Q: How does a binder grip a helical surface that is crowded with acidic side chains yet also exposes aromatic rings? That is the problem posed by this site on a HAMP domain-containing protein from Simiduia.

Target: MTHICISDAIEILEELVACLDDAYWEAGTIEDKDRFYNLIYAINRELSELSKLSVQDHNLAYERISLEFTQAKDRLNALKNSVDTQVLRSRTAQHLADCLVSMQQMLG

Starting binder: RRRIRRILRFYFNELFYYLYRAERLIERGEGSDQLRGFADEISEQLSELYDFFRSNYIDDRRYERRMRRFRRQGAYFRRVIQ

Predicted complex (target, then binder):
Amino acid sequence: MTHICISDAIEILEELVACLDDAYWEAGTIEDKDRFYNLIYAINRELSELSKLSVQDHNLAYERISLEFTQAKDRLNALKNSVDTQVLRSRTAQHLADCLVSMQQMLG
Amino acid sequence: RRRIRRILRFYFNELFYYLYRAERLIERGEGSDQLRGFADEISEQLSELYDFFRSNYIDDRRYERRMRRFRRQGAYFRRVIQ
Repeated sequence: MTHICISDAIEILEELVACLDDAYWEAGTIEDKDRFYNLIYAINRELSELSKLSVQDHNLAYERISLEFTQAKDRLNALKNSVDTQVLRSRTAQHLADCLVSMQQMLG
Repeated sequence: RRRIRRILRFYFNELFYYLYRAERLIERGEGSDQLRGFADEISEQLSELYDFFRSNYIDDRRYERRMRRFRRQGAYFRRVIQ
């Protein structure tokens, strides 16, 4: 797996948040809405930590910083297997699945 | 550009928090005063966010769609109160 820098990780995570945002609005149950909200929160904690780094550090290799995102990793990986059943629109499900693959490849 | 993305993330996180809290109140049939409070916060944050878009010449359809979703849902919360 190729090395990614912090700048790449920020782009992947921001797109994942956008995909999860769409999924939240299209979730068919309250349970799925809760799941999507909690995942968005965990990813945004990681993005907040990454934004504290200087711009010059954004070329460094990405490693997870926040506890919230580390704890959410397994839930995000598990979500990839069930996206089609939790989201009403197939385009939204496809975008979320693609974002989850990108995140998984980033994390190794 | 990175400063803009960080500020946008702050605004959307706040909007999502208020939306999430309001939806839970409606599900439980609770707290009309709290629901009004969350609807008011959504309106205030959206107003600030639209001003931020104008001041920074942001024209992005994905962000605009997200803002419209929050605006519509905030209006719905107010109708539920009445």

A: Charges need partners and rings need cover, and the arginine-rich binder approaches both with helices 1 and 3. All structures and binding outcomes here are computed, not measured. Each round makes replacements in the parent, the best binder so far.

Q: What do R62->K and R69->M, both on helix 3, do?

A: Predicted binding is weaker. R62 forms a salt bridge with target E15 and rests on A18, whereas lysine only grazes E15. Methionine keeps R69's contact with target W25 but cannot replace its salt bridges to D21 and D22. Lost charge pairing is the likely cost.

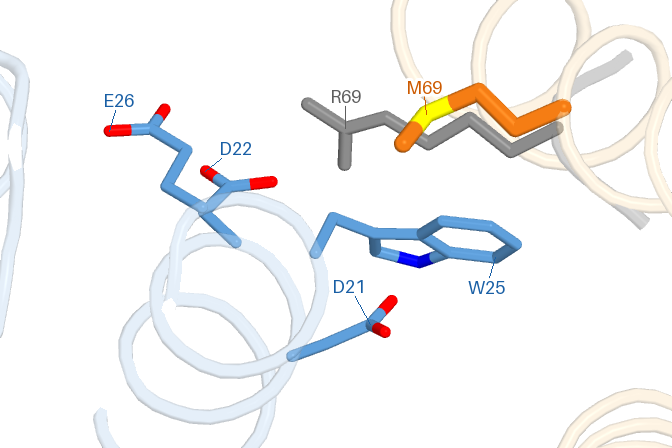
R69->M near target D21, D22, W25 and E26, with the old side chain gray, the new one orange and target residues blue. In every panel, a dashed line is a polar contact in that particular model; a bond that most other predictions lack is treated as absent in the text.

Q: And F16->L with E23->W, on helix 1?

A: They give a predicted loss. F16 lies against target D21, Y24, Y37 and I40, of which leucine reaches only Y37. Tryptophan trades E23's hydrogen bond to target Y24 for contact with I30. Either change could be responsible.

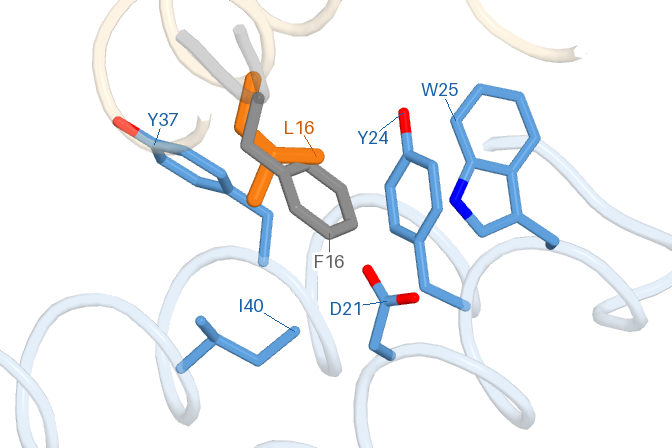
F16->L among target D21, Y24, W25, Y37 and I40.

Q: How about N13->T with E23->F?

A: The pair is predicted to destabilize the complex greatly, leaving no reliable binding pose. In the parent, N13 hydrogen-bonds to target N44, and E23 to target Y24. Threonine can still form such bonds, but a phenylalanine side chain cannot.

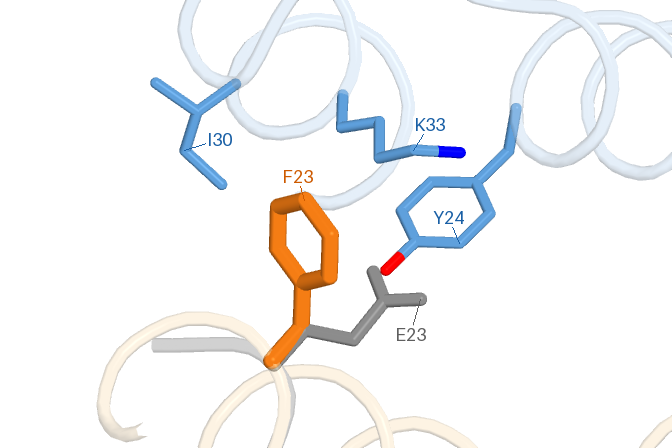
E23->F near target Y24, I30 and K33.

Q: What if N13->T comes with R69->K?

A: Predicted binding is about the same, so the parent stays. Threonine preserves the hydrogen bond to target N44, which casts suspicion on E23->F in the previous round. Lysine retains the salt bridge to target D22 and contact with W25, though not the bridge to D21.

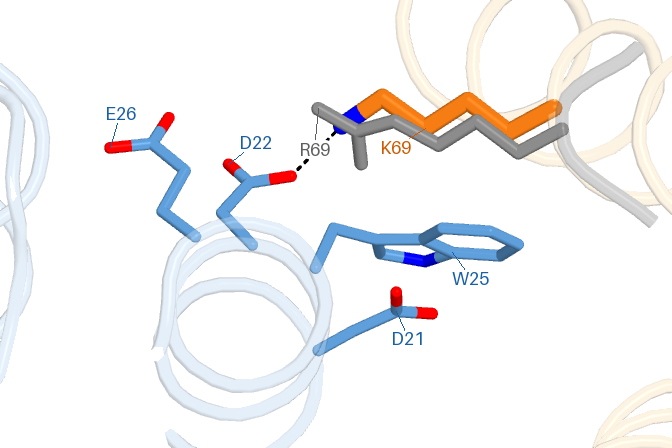
R69->K beside target D21, D22, W25 and E26.

Q: What follows from R5->Q and Q73->G?

A: Binding is predicted to be weaker. Neutral glutamine hardly reaches target E14, R5's salt-bridge partner, and glycine has no side chain to lay on target W25 as Q73 does. Binder R69 also loses its bridge to target D21. Glycine might additionally loosen helix 3.

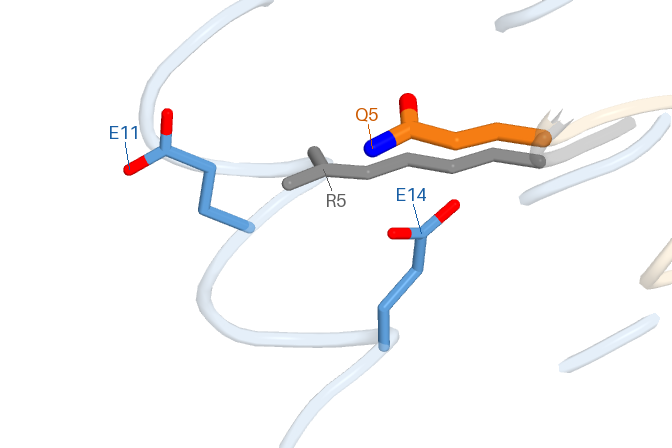
R5->Q near target E11 and E14.

Q: And R9->A with F16->N?

A: A large predicted loss follows, and the binder's placement becomes uncertain. Alanine can neither pair with target E14 nor stretch along N44 and L47 as R9 does, while asparagine removes F16's ring. Their separate costs are unknown.

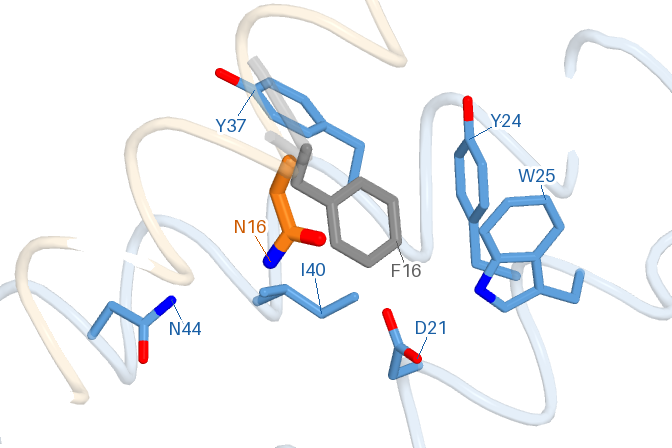
F16->N among target D21, Y24, W25, Y37, I40 and N44.

Q: What about F16->Q with I81->L?

A: Predicted binding is essentially unchanged, and neither is kept. Position 81, at the end of helix 3, has no lasting target contact either way. Glutamine touches only target Y37, just as leucine did, so shrinking F16's footprint need not be costly. The contacts do not explain this tolerance.

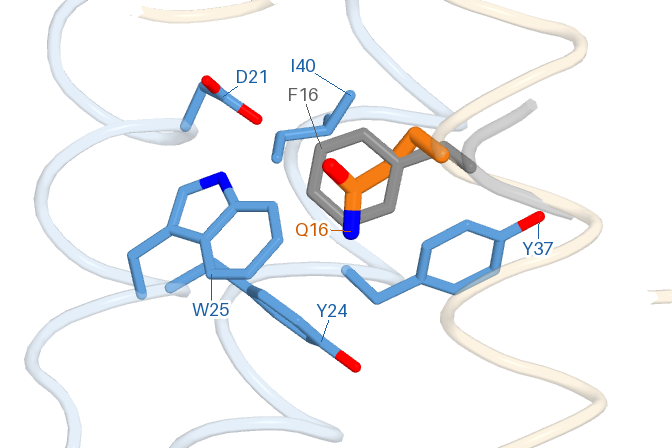
F16->Q among target D21, Y24, W25, Y37 and I40.

Q: How do Y20->W and E23->M fare?

A: Predicted binding is much weaker, with no dependable pose. Y20 lies against target Y37 and hydrogen-bonds to D34. Tryptophan is bulkier and places its donor differently, while methionine removes the carboxylate that bonds to target Y24. Both changes may disturb this polar patch.

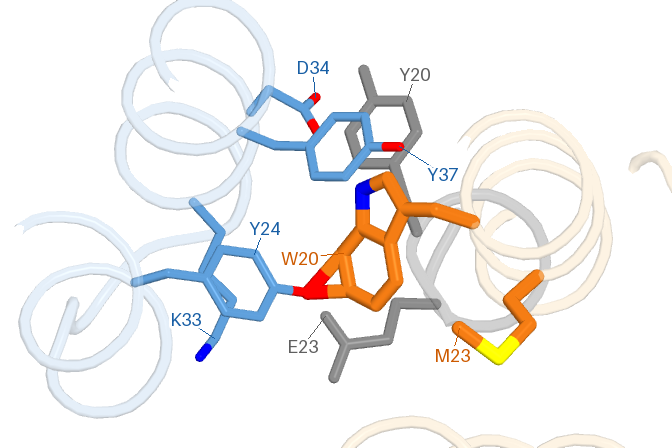
Y20->W and E23->M near target Y24, K33, D34 and Y37.

Q: And E23->D with A39->V?

A: They bring a large predicted gain, and this design becomes the parent. Aspartate keeps the hydrogen bond to target Y24 and adds a salt bridge to K33, perhaps because the shorter chain positions its charge better. Nearby, binder F16 gains contact with target W25, and binder Y20 with target Y24, although some other contacts lapse. V39, on helix 2, makes no steady target contact, but valine could matter through the fold, so the credit cannot be assigned.

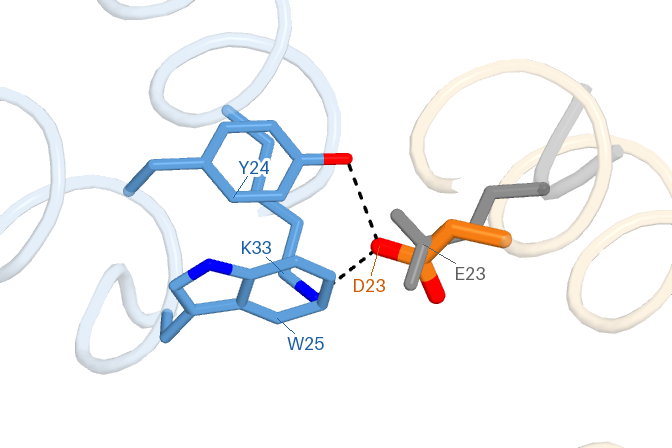
E23->D beside target Y24, W25 and K33.

Q: What do R2->F and F70->Y do?

A: They are predicted to stabilize the complex, and both join D23 and V39 in the new parent. Phenylalanine, at the start of helix 1, sits on target V55 as arginine did, plausibly a better match for a nonpolar neighbor. On helix 3, tyrosine keeps F70's contact with target D21 and adds a hydrogen bond to it. Binder R69 also bridges to target D21, and binder R9 bonds to target S51. Neither replacement is seen alone.

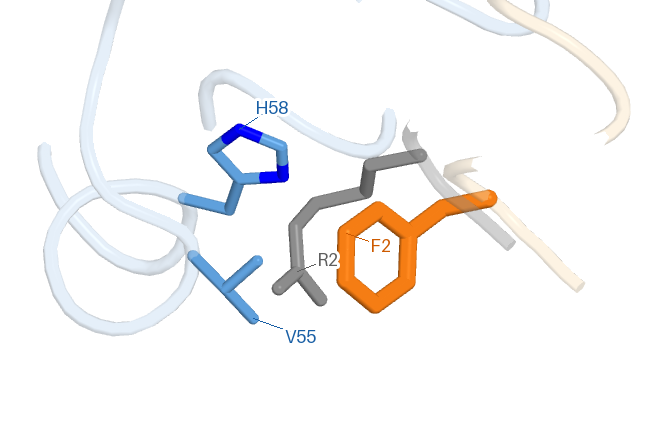
R2->F near target V55 and H58.

Q: How about F16->M with R62->I?

A: The predicted loss is large, and no convincing pose emerges. In this parent, F16 touches target Y24, W25, Y37 and I40, and R62 pairs with target E14 and E15. Isoleucine cannot answer those charges. Since position 16 accepted glutamine earlier, R62->I is the likelier cause, though that was a different parent.

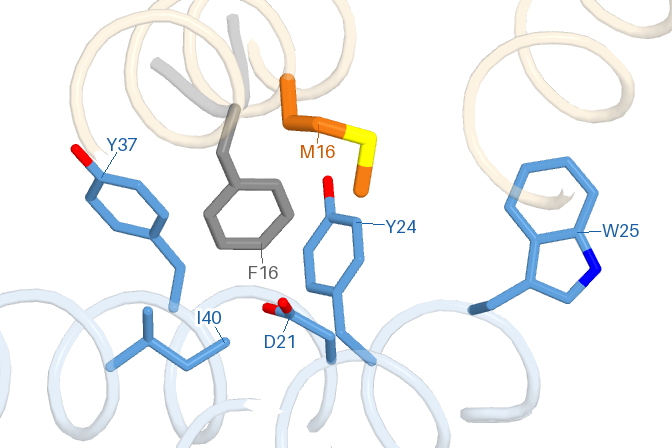
F16->M among target D21, Y24, W25, Y37 and I40.

Q: And L19->A with R21->Q, on helix 1?

A: Binding is predicted to be far weaker, without a settled pose. L19 covers part of target W25, which alanine is probably too short to do. R21 has no regular target contact, but its charge could still help attract an acidic surface.

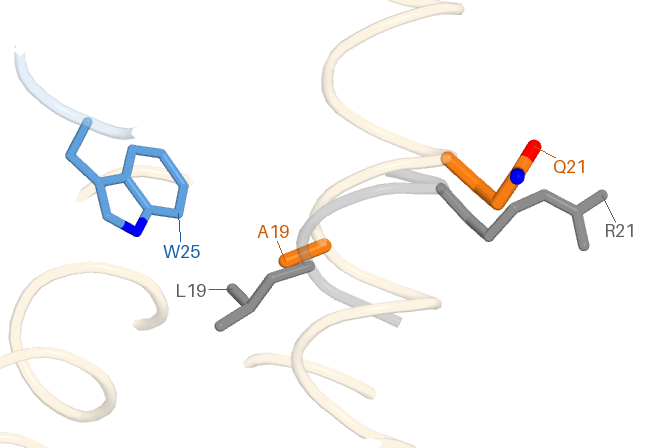
L19->A and R21->Q, shown with target W25.

Q: What happens with R65->L and R66->N, on helix 3?

A: They are predicted to destabilize the complex considerably. R65 forms a salt bridge with target D22, while R66 pairs with target D21 and rests on A18. Leucine makes no lasting contact and asparagine only brushes D22. These aspartates appear to need long, positive partners.

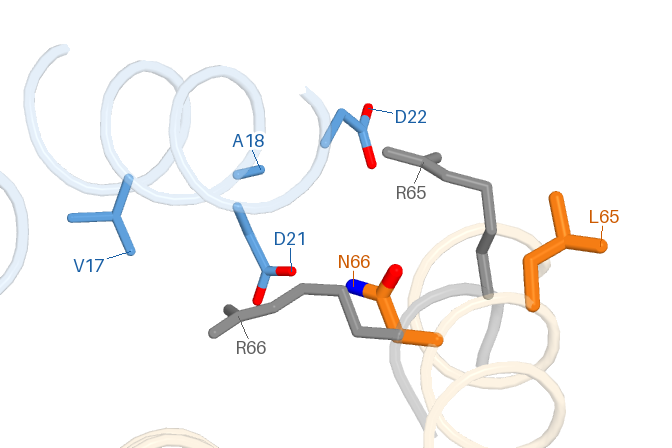
R65->L and R66->N near target V17, A18, D21 and D22.

Q: And F2->Y with D23->A?

A: The result is a predicted loss. Tyrosine actually adds contacts, keeping target V55, touching S51 and H58, and hydrogen-bonding to the S51 backbone. Alanine, however, gives up the salt bridge to target K33 and the hydrogen bond to Y24. Losing the carboxylate probably outweighs whatever tyrosine offers.

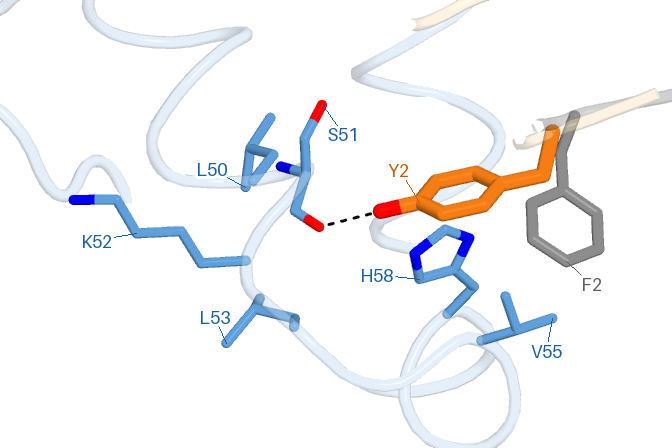
F2->Y near target L50, S51, K52, L53, V55 and H58.

Q: What about R24->F with R62->Q?

A: Predicted binding is much weaker, and the pose is unresolved. R24, on helix 1, lies on target I30 and pairs with D34. Phenylalanine might cover I30 but cannot form that salt bridge, and glutamine removes the charge facing target E14 and E15.

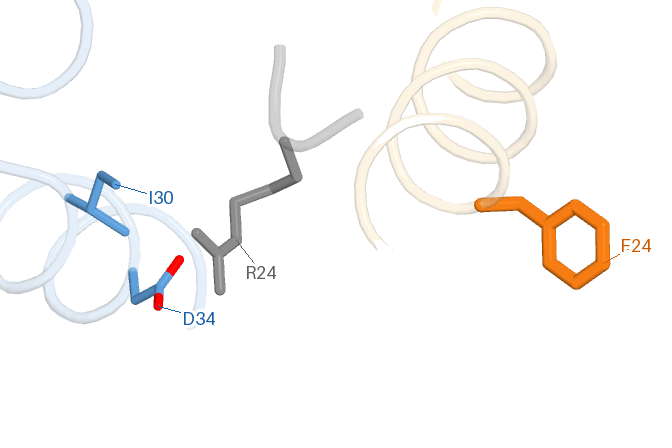
R24->F near target I30 and D34, with the variant laid onto the parent's pose.

Q: How do R6->I and D23->L fare?

A: They cause a large predicted loss, with no trustworthy pose. R6, on helix 1, rests against target S51, and isoleucine is shorter and uncharged. Leucine resembles aspartate in shape but cannot bond to target Y24 or K33, again suggesting that position 23 needs its acid.

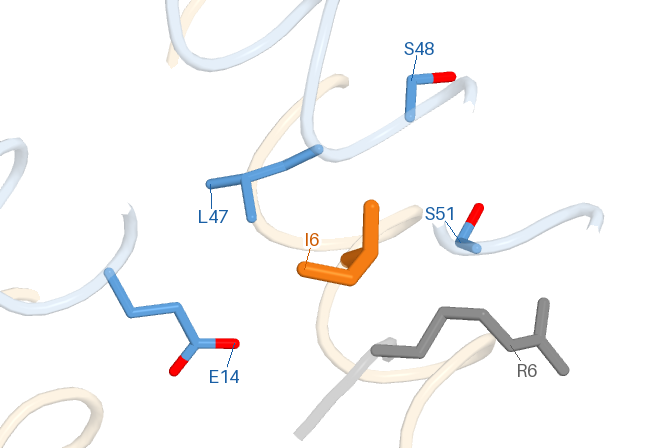
R6->I near target E14, L47, S48 and S51.

Q: And Y20->H with Q73->N?

A: The complex is predicted to be strongly destabilized, and its arrangement is uncertain. Y20 touches target Y24 and Y37 while bonding to D34, and Q73 leans on target W25. Both replacements are shorter and may fall short of those partners.

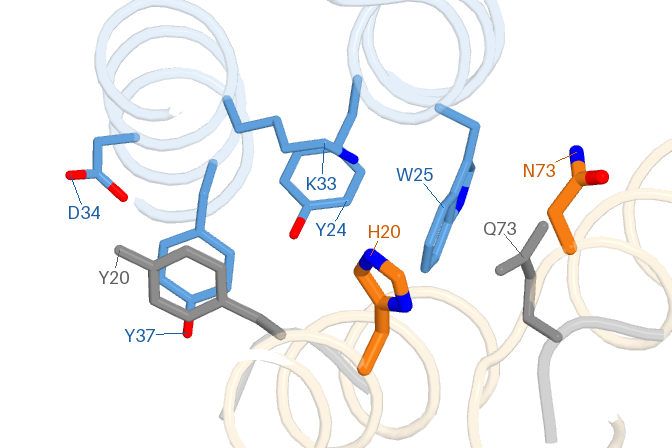
Y20->H and Q73->N near target Y24, W25, K33, D34 and Y37, with the variant laid onto the parent's pose.

Q: What do Y20->F and F77->Y do?

A: Far weaker binding is predicted, again without a reliable pose. Position 20 loses the hydroxyl that bonds to target D34, while position 77, on helix 3, gains one beside target W25. Even these small chemical changes matter, though either could be the cause.

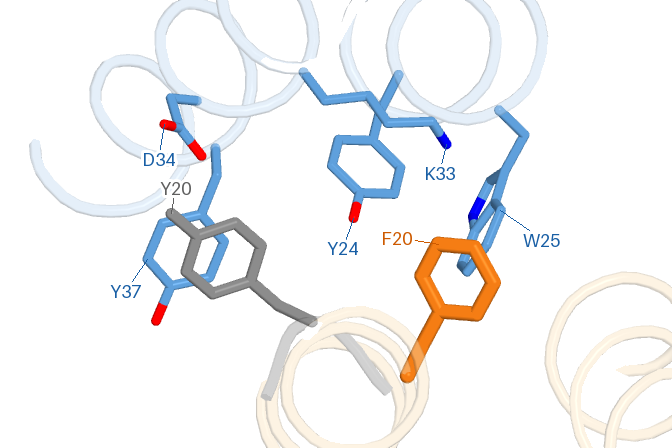
Y20->F near target Y24, W25, K33, D34 and Y37, with the variant laid onto the parent's pose.

Q: And Y20->A with Q73->I?

A: The predicted loss is large. Alanine still touches target Y24 and Y37, and isoleucine still meets W25, but the hydrogen bond to target D34 is gone. Farther along helix 1, binder F2, R5 and R9 lose links to target V55, E14 and S51 respectively, suggesting that the helix sits differently.

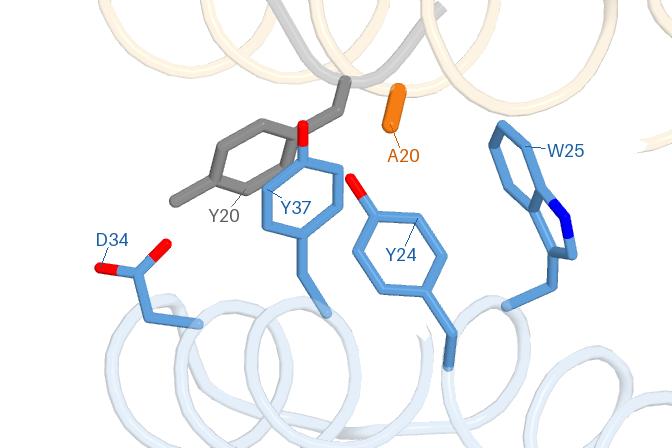
Y20->A near target Y24, W25, D34 and Y37.

Q: Which design is best overall?

A: The one carrying R2->F, E23->D, A39->V and F70->Y. Its predicted binding is much stronger than the starting binder's, and its interface is modelled with confidence.

Final binder: RFRIRRILRFYFNELFYYLYRADRLIERGEGSDQLRGFVDEISEQLSELYDFFRSNYIDDRRYERRMRRYRRQGAYFRRVIQ

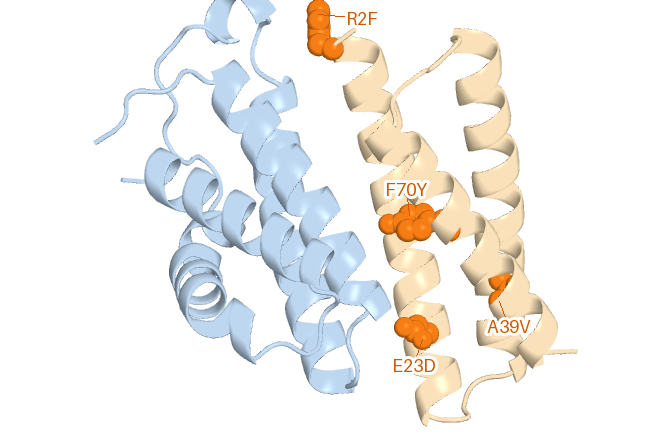
The whole final complex, with the target pale blue, the binder pale orange and side chains that differ from the start as orange spheres.

Q: What does this target want from a binder?

A: The predictions favor long, positive side chains at binder positions 5, 9, 24, 62, 65, 66 and 69, facing target E11, E14, E15, D21, D22 and D34. They favor aspartate at 23 for target Y24 and K33, and tyrosine at 20 for target D34 and Y37.

Binder F16, L19, Q73 and F77 cover target W25, while F2 meets target V55 and Y70 bonds to target D21. There appears to be some freedom in the starting binder, where threonine at 13, glutamine at 16 and lysine at 69 are tolerated.

The predictions argue against neutralizing the salt-bridging arginines, putting nonpolar residues at 23, or replacing Y20. Because replacements always come in pairs, these preferences are inferences, but together they favor keeping charges and hydrogen bonds matched around the target's aromatic patch.